# Replacements in a minibinder against a DUF2442 domain-containing protein

The target was a DUF2442 domain-containing protein from Bacteroidota.

Target sequence: MEKAYNIDSVLITDEHLILVIDNQEYKFLLSDISEKLSRASDMERNDFRISPSGYGIHWRLLDEDISLNGLFSKSR

Starting binder sequence: SNKALNKLVDLFIKLLGLSPKEKYLIEAVLKGDSEAKKEIKKKVKKVKLSKEQKEELEKAKNDAVKEFFENPEKYNQNAYSSFLFLVDDLIEN

Backbone model:
């Protein structure tokens, strides 16, 4: 396995991060996952790159990193 | 165990040429220190690797990514991801 997660698409709005992974959609409220993203401008939120191996997403202007493991981990 | 991560960290330190004074910066990155991340990013931009070094680093990174994926509860999630992005930056440099 060359990738941790097979990320098909990433969409970000002013309230949500929406991921499609293995043809399934997952929706996360930005205020729950990152205050920086929640308060960012549209330009800042949309300047991101996906890791080559599928472990995370990096926002260049914000210098914010979100782990996919972190999004999907059972913490409760 | 952190065997794959420890190997990757040791190799990253070696290839980046970090002094003993600077080793703590990687530990700080793994704990989520944003200033340490910025400092390491500056150092990464100045270093170019040979093809053999890039291949070695990429193998160690892939092992660490697998370990990270298989053991998600062991790590500061976003900090580990930040470290992996620094490693990928060095590989692509």
């Amino acid at each position: 396995m060359e990738k941790a997660y097979n990320i098909d698409s990433v969409l970000i709005t002013d309230e949500h991060l929406i991921l499609v992974i293995d043809n399934q959609e997952y929706k996360f409220l930005l205020s729950d996952i990152s205050e920086k993203l929640s308060r960012a401008s549209d330009m800042e939120r949309n300047d991101f790159r996906i890791s080559p191996s599928g472990y995370g997403i990096h926002w260049r202007l914000l210098d914010e990193d979100i782990s996919l493991n972190g999004l999907f981990s059972k913490s409760r | 165990s952190n065997k794959a991560l420890n190997k990757l960290v040791d190799l990253f330190i070696k290839l980046l040429g970090l002094s003993p004074k600077e080793k703590y910066l990687i530990e700080a990155v793994l704990k989520g220190d944003s200033e340490a991340k910025k400092e390491i990013k500056k150092k990464v931009k100045k270093v170019k690797l040979s093809k053999e070094q890039k291949e070695e680093l990429e193998k160690a990174k892939n092992d660490a990514v697998k370990e990270f994926f298989e053991n998600p509860e062991k790590y500061n999630q976003n900090a580990y991801s930040s470290f992996l992005f620094l490693v990928d930056d060095l590989i692509e440099n």

All structures were computed, and each binding outcome was a prediction drawn from a modeled interface rather than a measurement.

1. Replacing binder Val65 with Ser and Phe68 with Tyr, both in helix 4, lowered predicted affinity. Val65 had rested against target Ser53 and Tyr55, whereas the smaller, polar serine kept no stable contact. Tyr68 hydrogen bonded to target Asn69, as the Phe68 backbone had done. Binder Lys61, Phe69 and Pro72 each lost a contact as well, suggesting a looser fit around this helix.

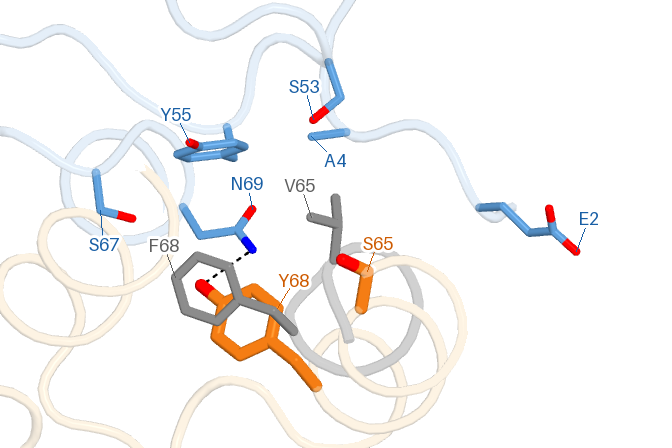
Phe68 to Tyr and Val65 to Ser, with old side chains in gray, new ones in orange, and target residues including Ser53, Tyr55 and Asn69 in blue. Throughout, dashed lines are the polar contacts of just the one model drawn; the discussion ignores those that don't recur across predictions.

2. The mutant combining Lys37 to Leu, Pro72 to Val and Asp88 to Asn ranked far lower than the starting design. Lys37 in helix 3 had formed salt bridges with target Asp63 and Asp65, loop residue Pro72 had touched target Asn69, and Asp88 in helix 5 had hydrogen bonded to target Tyr55. The mutant could not be placed reliably. Removing a positive charge beside two acidic residues was one plausible cause.

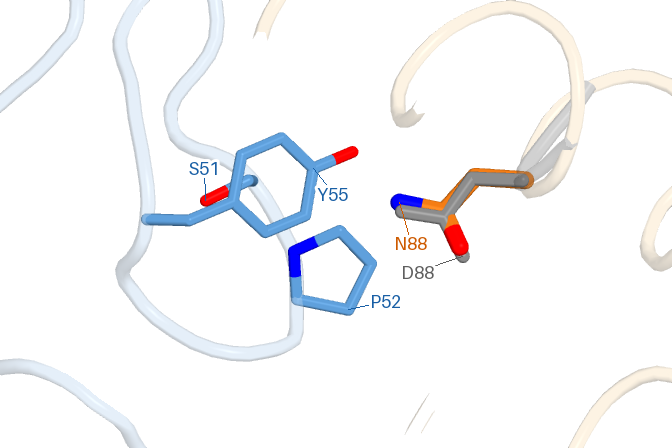
Asp88 to Asn, overlaid on the earlier pose, near target Ser51, Pro52 and Tyr55.

3. Gln77 to Ser with Asn78 to Phe was strongly disfavored by the calculation. Where the loop meets helix 5, Gln77 had hydrogen bonded to target Ser67 and the Gly70 backbone, and Asn78 to the Ser67 backbone. No dependable complex emerged. Serine may have been too short, and a phenyl ring cannot supply an amide's hydrogen bonds.

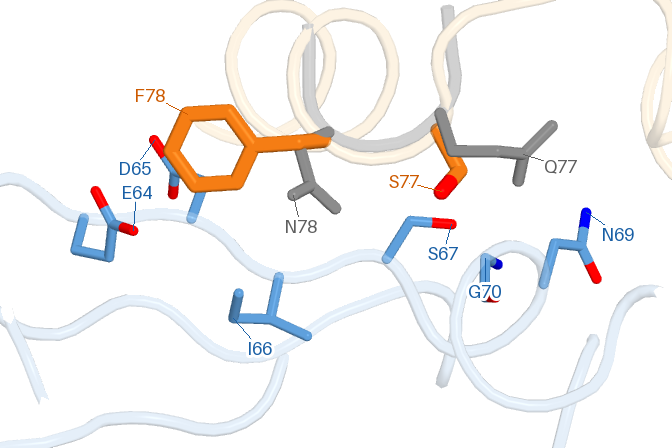
Gln77 to Ser and Asn78 to Phe, overlaid on the earlier pose, near target Asp65, Ser67 and Gly70.

4. With Phe69 to Pro and Phe85 to Leu, predicted affinity fell sharply. Phe69 in helix 4 had covered target Ala4 and Tyr5, while Phe85 in helix 5 had spanned target Arg49, Ser51 and Tyr55 through His58. The new binding mode was uncertain. Proline could have distorted its helix, and leucine offered less surface than the ring.

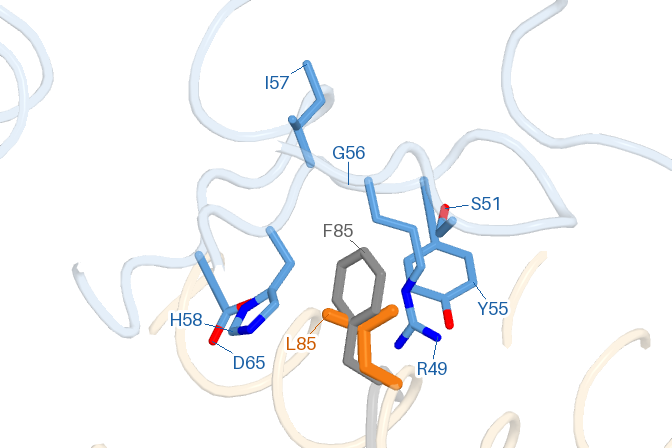
Phe85 to Leu beside target Arg49, Tyr55 and His58.

5. Phe68 to Ile, Phe69 to Ile and Asn78 to Met were together computed to be highly unfavorable. The phenylalanines had contacted target Asn69, Ala4 and Tyr5, and Asn78 had lain against target Asp65 and Ile66 while bonding to the Ser67 backbone. Without a trustworthy pose, the effect of β-branched residues in helix 4 could not be separated from loss of the amide.

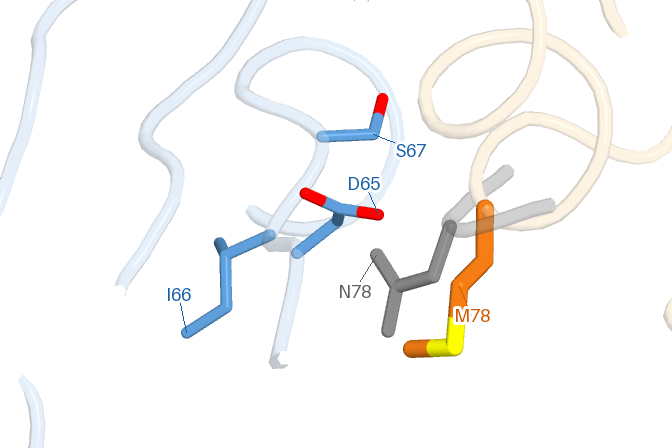
Asn78 to Met beside target Asp65, Ile66 and Ser67.

6. The mutant carrying Phe69 to Met, Asn76 to Glu and Ser81 to Ala ranked higher and replaced the starting design as the running best. Met69 preserved packing against target Ala4 and Tyr5, and loop position 76 had no lasting contact before or after. Ala81 in helix 5 kept target Ser67 and added Tyr55. Binder Phe68 and Phe85 gained packing, although Val65 lost its own. A small, helix-favoring alanine may have suited this close approach, but its contribution was not isolated.

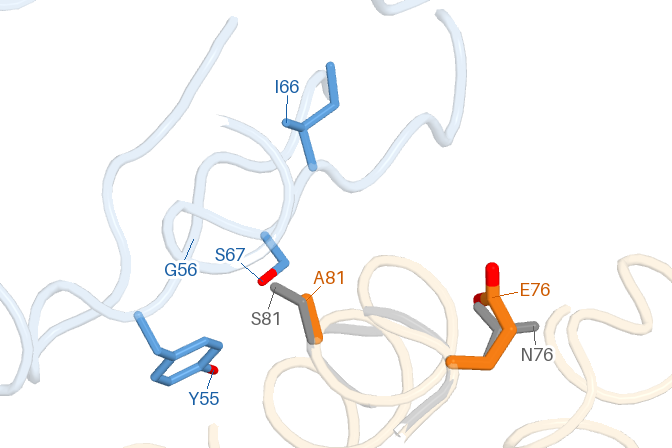
Ser81 to Ala and Asn76 to Glu, with target Tyr55 and Ser67.

7. Combining Lys37 to Phe, Leu84 to Ala and Phe85 to Met gave a mutant that ranked far worse than the running best. The replacements removed the charge facing target Asp63 and Asp65, shortened the side chain against target Tyr55, and took away the ring lying across target Gly56 through His58. Any of these could have mattered, and the modeled placement was unreliable.

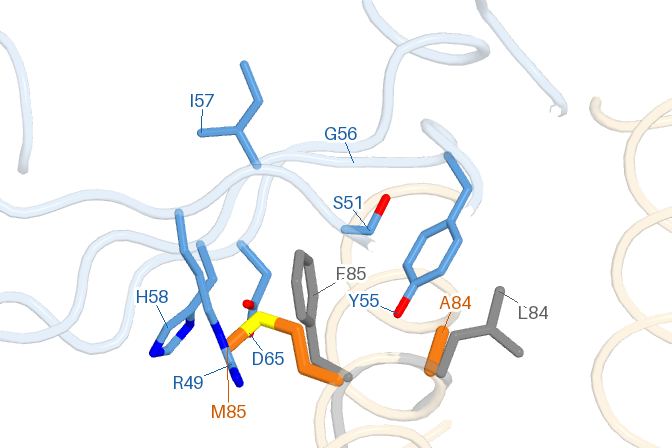
Phe85 to Met and Leu84 to Ala, overlaid on the earlier pose, near target Arg49, Tyr55 and His58.

8. Gln77 to Met and Ala81 to Ile produced a large fall in predicted affinity. Met77 gave up glutamine's hydrogen bonds and only grazed target Ser67, while Ile81 still met target Tyr55 and Ser67. Binder Glu76 gained contact with target Ser73, but Pro72 left target Asn69. The bulkier isoleucine may have wedged the neighboring loop out of position.

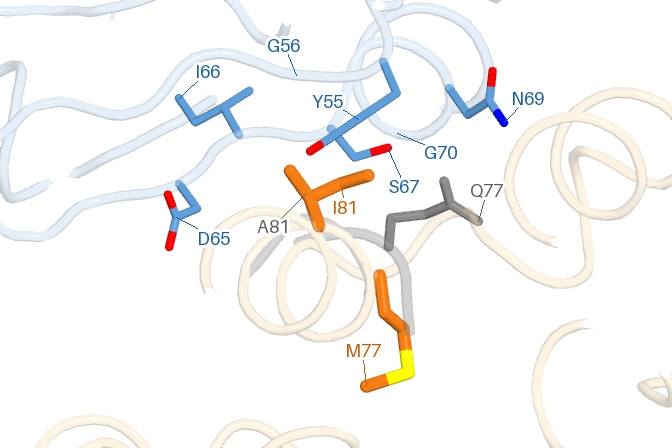
Ala81 to Ile and Gln77 to Met beside target Tyr55, Ser67 and Asn69.

9. Lys61 to Tyr, paired with Asp89 to Pro, was heavily disfavored by the calculation. In helix 4, position 61 exchanged marginal contact with target Pro52 and Ser53 for packing against Met1. Target Arg49 lost both its salt bridge to binder Asp89 and its contact with Phe85. Proline probably disturbed helix 5 besides removing the complementary charge.

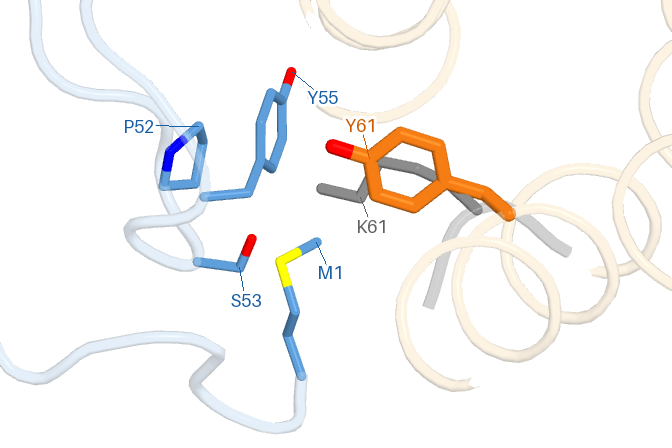
Lys61 to Tyr with target Met1, Pro52 and Ser53.

10. The mutant with Pro72 to Gln, Gln77 to Glu and Leu84 to Asp ranked much lower. Pro72 and Gln77 had both leaned on target Asn69, and Leu84 on target Tyr55. No convincing bound arrangement was found. Possible costs included a more flexible loop and a carboxylate where leucine had covered an aromatic ring.

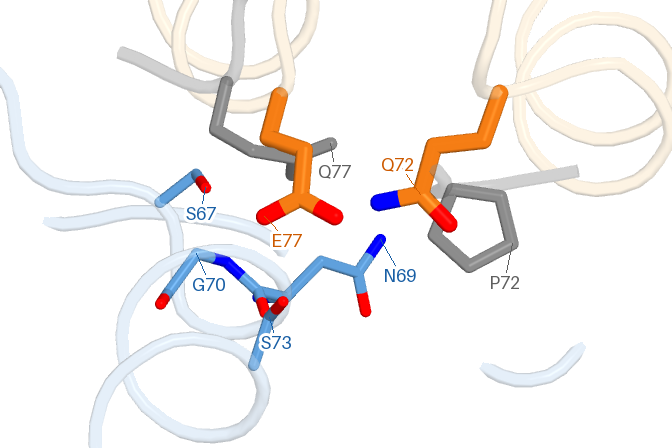
Gln77 to Glu and Pro72 to Gln near target Ser67, Asn69 and Gly70.

11. Met69 to Phe and Asp88 to Lys were computed to be very unfavorable as a pair. The binder shifted, taking Phe69 from the target's Ala4 and Tyr5 to its Glu2, Lys3, Tyr55 and Asn69. Lys88 scarcely reached target Pro52 and Tyr55, and hydrogen bonds to Tyr55 from position 88 and the Phe85 backbone disappeared. Since the starting design had accommodated Phe69, the charge reversal was the likelier cause.

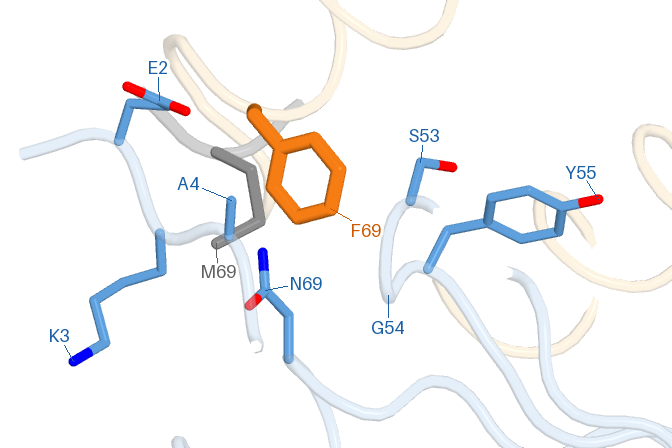
Met69 to Phe with target Glu2, Lys3, Ala4 and Tyr55.

12. After Met69 to Leu and Asn78 to Lys, predicted affinity fell. Leu69 retained the contacts with target Ala4 and Tyr5. Lys78 formed a salt bridge with target Glu64 but abandoned Asp65, Ile66 and the Ser67 backbone, and binder Ala81 and Phe85 also lost some packing. The new charge pair apparently did not make up for the close fit of the short amide.

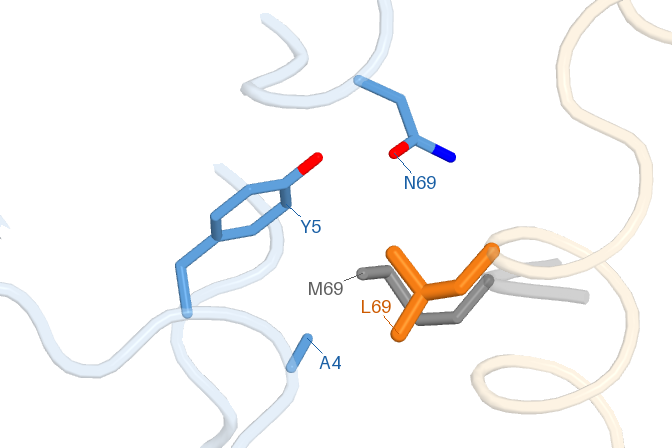
Met69 to Leu beside target Ala4, Tyr5 and Asn69.

13. Lys41 to Arg with Gln77 to Leu left the ranking essentially unchanged, and neither was carried forward. Arg41 in helix 3 maintained the salt bridge to target Asp63. Leu77 lay against target Asn69 and Gly70 without glutamine's hydrogen bonds, suggesting that those bonds were dispensable when the packing survived.

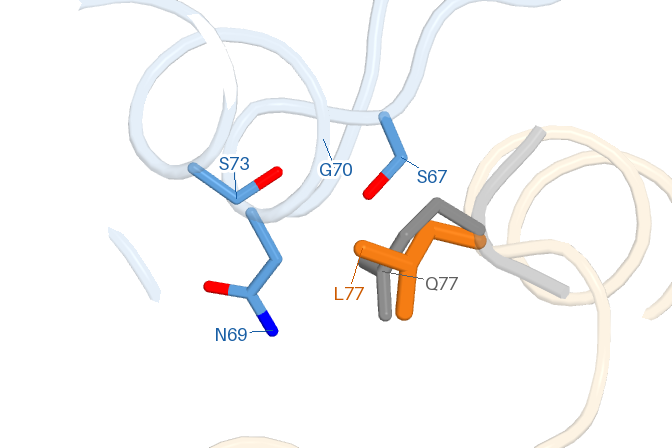
Gln77 to Leu beside target Ser67, Asn69 and Gly70.

14. The combination of Lys37 to Tyr, Phe68 to Lys and Asp88 to Glu ranked far worse. Tyr37 merely brushed target Asp63 and Asp65, lysine's former salt-bridge partners. Position 68 moved from target Asn69 to Tyr55, and Glu88 met target Ser51 and Pro52 without bonding to Tyr55. Binder Gln77 and Leu84 lost hydrogen bonds too, and new packing elsewhere seemingly could not offset these polar losses.

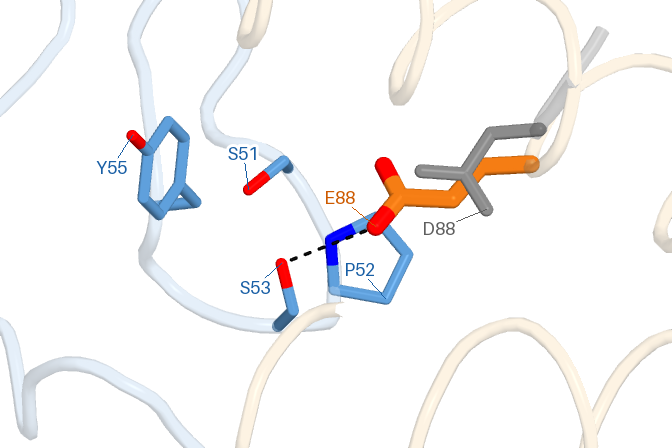
Asp88 to Glu beside target Ser51, Pro52 and Tyr55.

15. With Glu52 to Lys and Phe68 to Met, both in helix 4, predicted affinity rose, and the mutant became the running best. Position 52 had no persistent target contact in either form, and Met68 touched target Asn69 more lightly than phenylalanine had. Binder Gln77 traded its hydrogen bond to target Gly70 for one to Asn69, while binder Pro72 and Asn78 lost some packing. These contacts did not explain the gain.

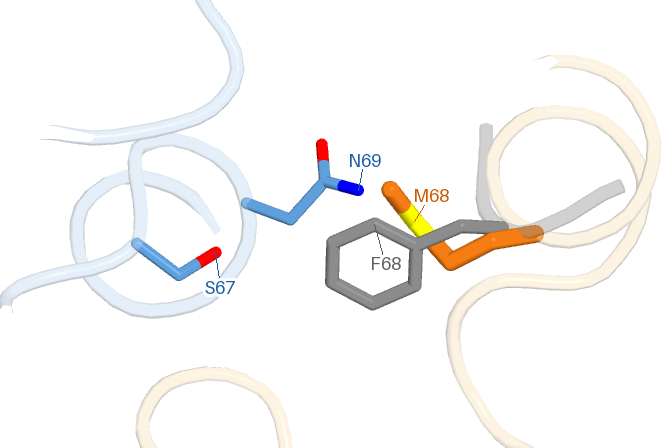
Phe68 to Met near target Ser67 and Asn69.

16. Glu76 to His and Gln77 to Asn were favored by the calculation, and both entered the running best. Whereas Glu76 had held no stable contact, His76 lay against target Asn69 and used its backbone to hydrogen bond with target Ser67 and the Gly70 backbone. Asn77 kept only a faint contact with Ser67, so position 76 appeared to take over as the loop's anchor. Binder Asn62 and Val65 also gained packing near the target's N-terminus.

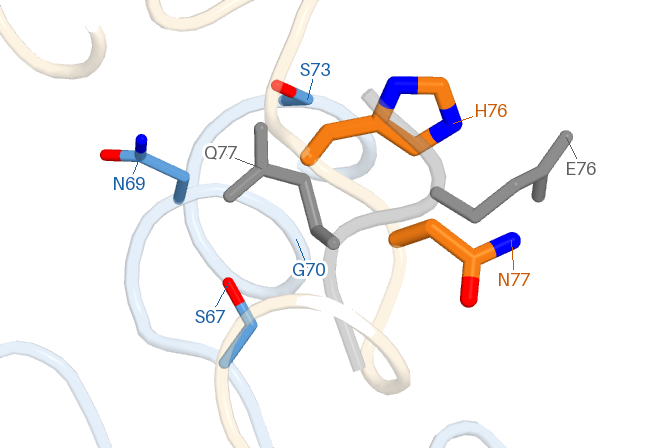
Gln77 to Asn and Glu76 to His beside target Ser67, Asn69 and Gly70.

17. The mutant bearing Met69 to Phe, Tyr75 to Arg and His76 to Leu ranked far lower. Phe69 still covered target Ala4 and Tyr5. In the loop, position 75 exchanged a backbone hydrogen bond to target Asn69 for contacts with Ser73, and Leu76 kept target Asn69 and Gly70 but lost the bond to Ser67. This pointed to poorer loop anchoring, although a cost from Phe69 could not be excluded.

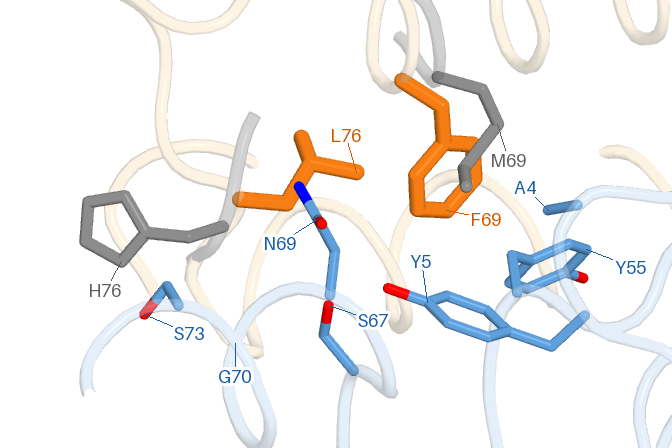
His76 to Leu and Met69 to Phe with target Ala4, Tyr5, Ser67 and Asn69.

18. Lys38 to Ser, Asn78 to His and Ser82 to Met were computed to be unfavorable. Position 38 in helix 3 lost only a glancing contact with target Asp63. His78 preserved the bond to the target Ser67 backbone, though binder His76 lost its bond to that residue. Met82 in helix 5 touched target Asp65 without serine's hydrogen bond, and was probably a poorer partner for the carboxylate.

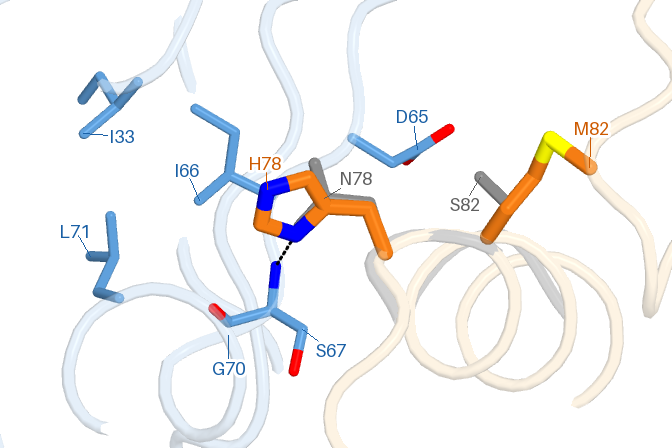
Asn78 to His and Ser82 to Met beside target Asp65, Ile66 and Ser67.

19. Glu58 to Thr with Phe85 to Ser ranked worse. Position 58 in helix 4 gave up a marginal contact with target Met1. Ser85 made a backbone hydrogen bond to target Tyr55 but lost the ring's broad packing, the likely main cost. Binder Asn62 and Val65 also lost packing near the target's N-terminus. The drop was smaller than in mutants 4 and 7, suggesting that their other replacements or earlier backgrounds had mattered.

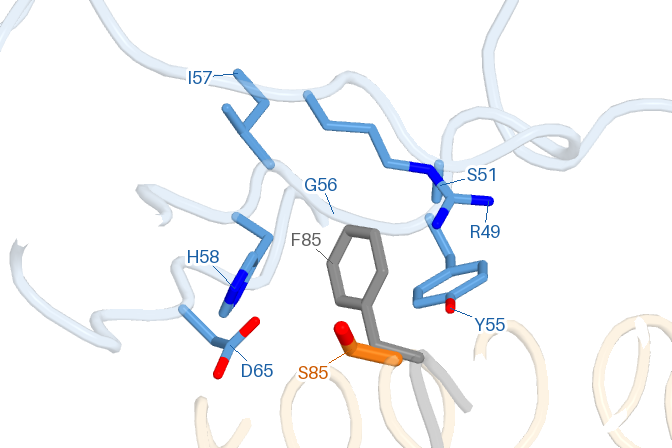
Phe85 to Ser beside target Arg49, Tyr55 and His58.

Mutant 16 was the overall best and ranked far higher than the starting design, with a confidently predicted interface. Its net replacements were Glu52 to Lys, Phe68 to Met, Phe69 to Met, Asn76 to His, Gln77 to Asn and Ser81 to Ala.

Final binder sequence: SNKALNKLVDLFIKLLGLSPKEKYLIEAVLKGDSEAKKEIKKKVKKVKLSKKQKEELEKAKNDAVKEMMENPEKYHNNAYASFLFLVDDLIEN

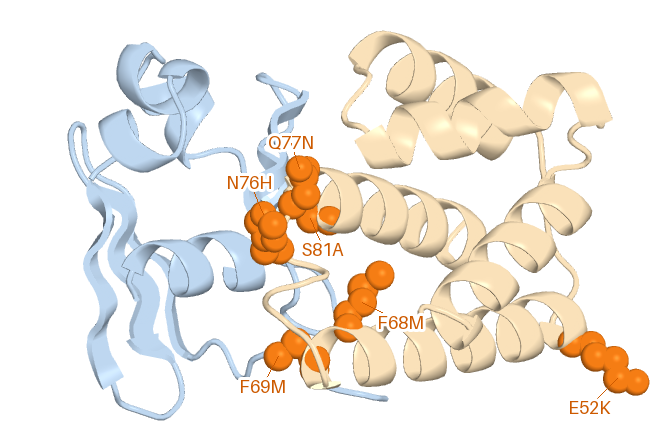
The final complex, with the target in pale blue, the binder in pale orange and side chains that differ from the start as orange spheres.

Because every mutant combined replacements, preferences at single positions remained inferences. On helix 5, the predictions favored a broad aromatic Phe85 across target Arg49, Ser51 and Gly56 through His58, with nonpolar Leu84 and small Ala81 against target Tyr55. Short polar side chains surrounded this core: Asn78 at the target Ser67 backbone, Ser82 at target Asp65 and Asp88 beside target Pro52. Complementary charges came from binder Lys37 facing target Asp63 and Asp65, Lys or Arg at 41 facing Asp63, and binder Asp89 facing target Arg49.

The predictions also favored a hydrophobic residue such as Met69 against target Ala4 and Tyr5, and a loop with His76 and Asn77 whose backbone bonded to target Ser67, Asn69 and Gly70. They disfavored combinations that put proline in the contacting helices, removed the charge at binder position 37 or the ring at 85, enlarged positions 78, 81 or 82, or replaced Leu84 or Asp88.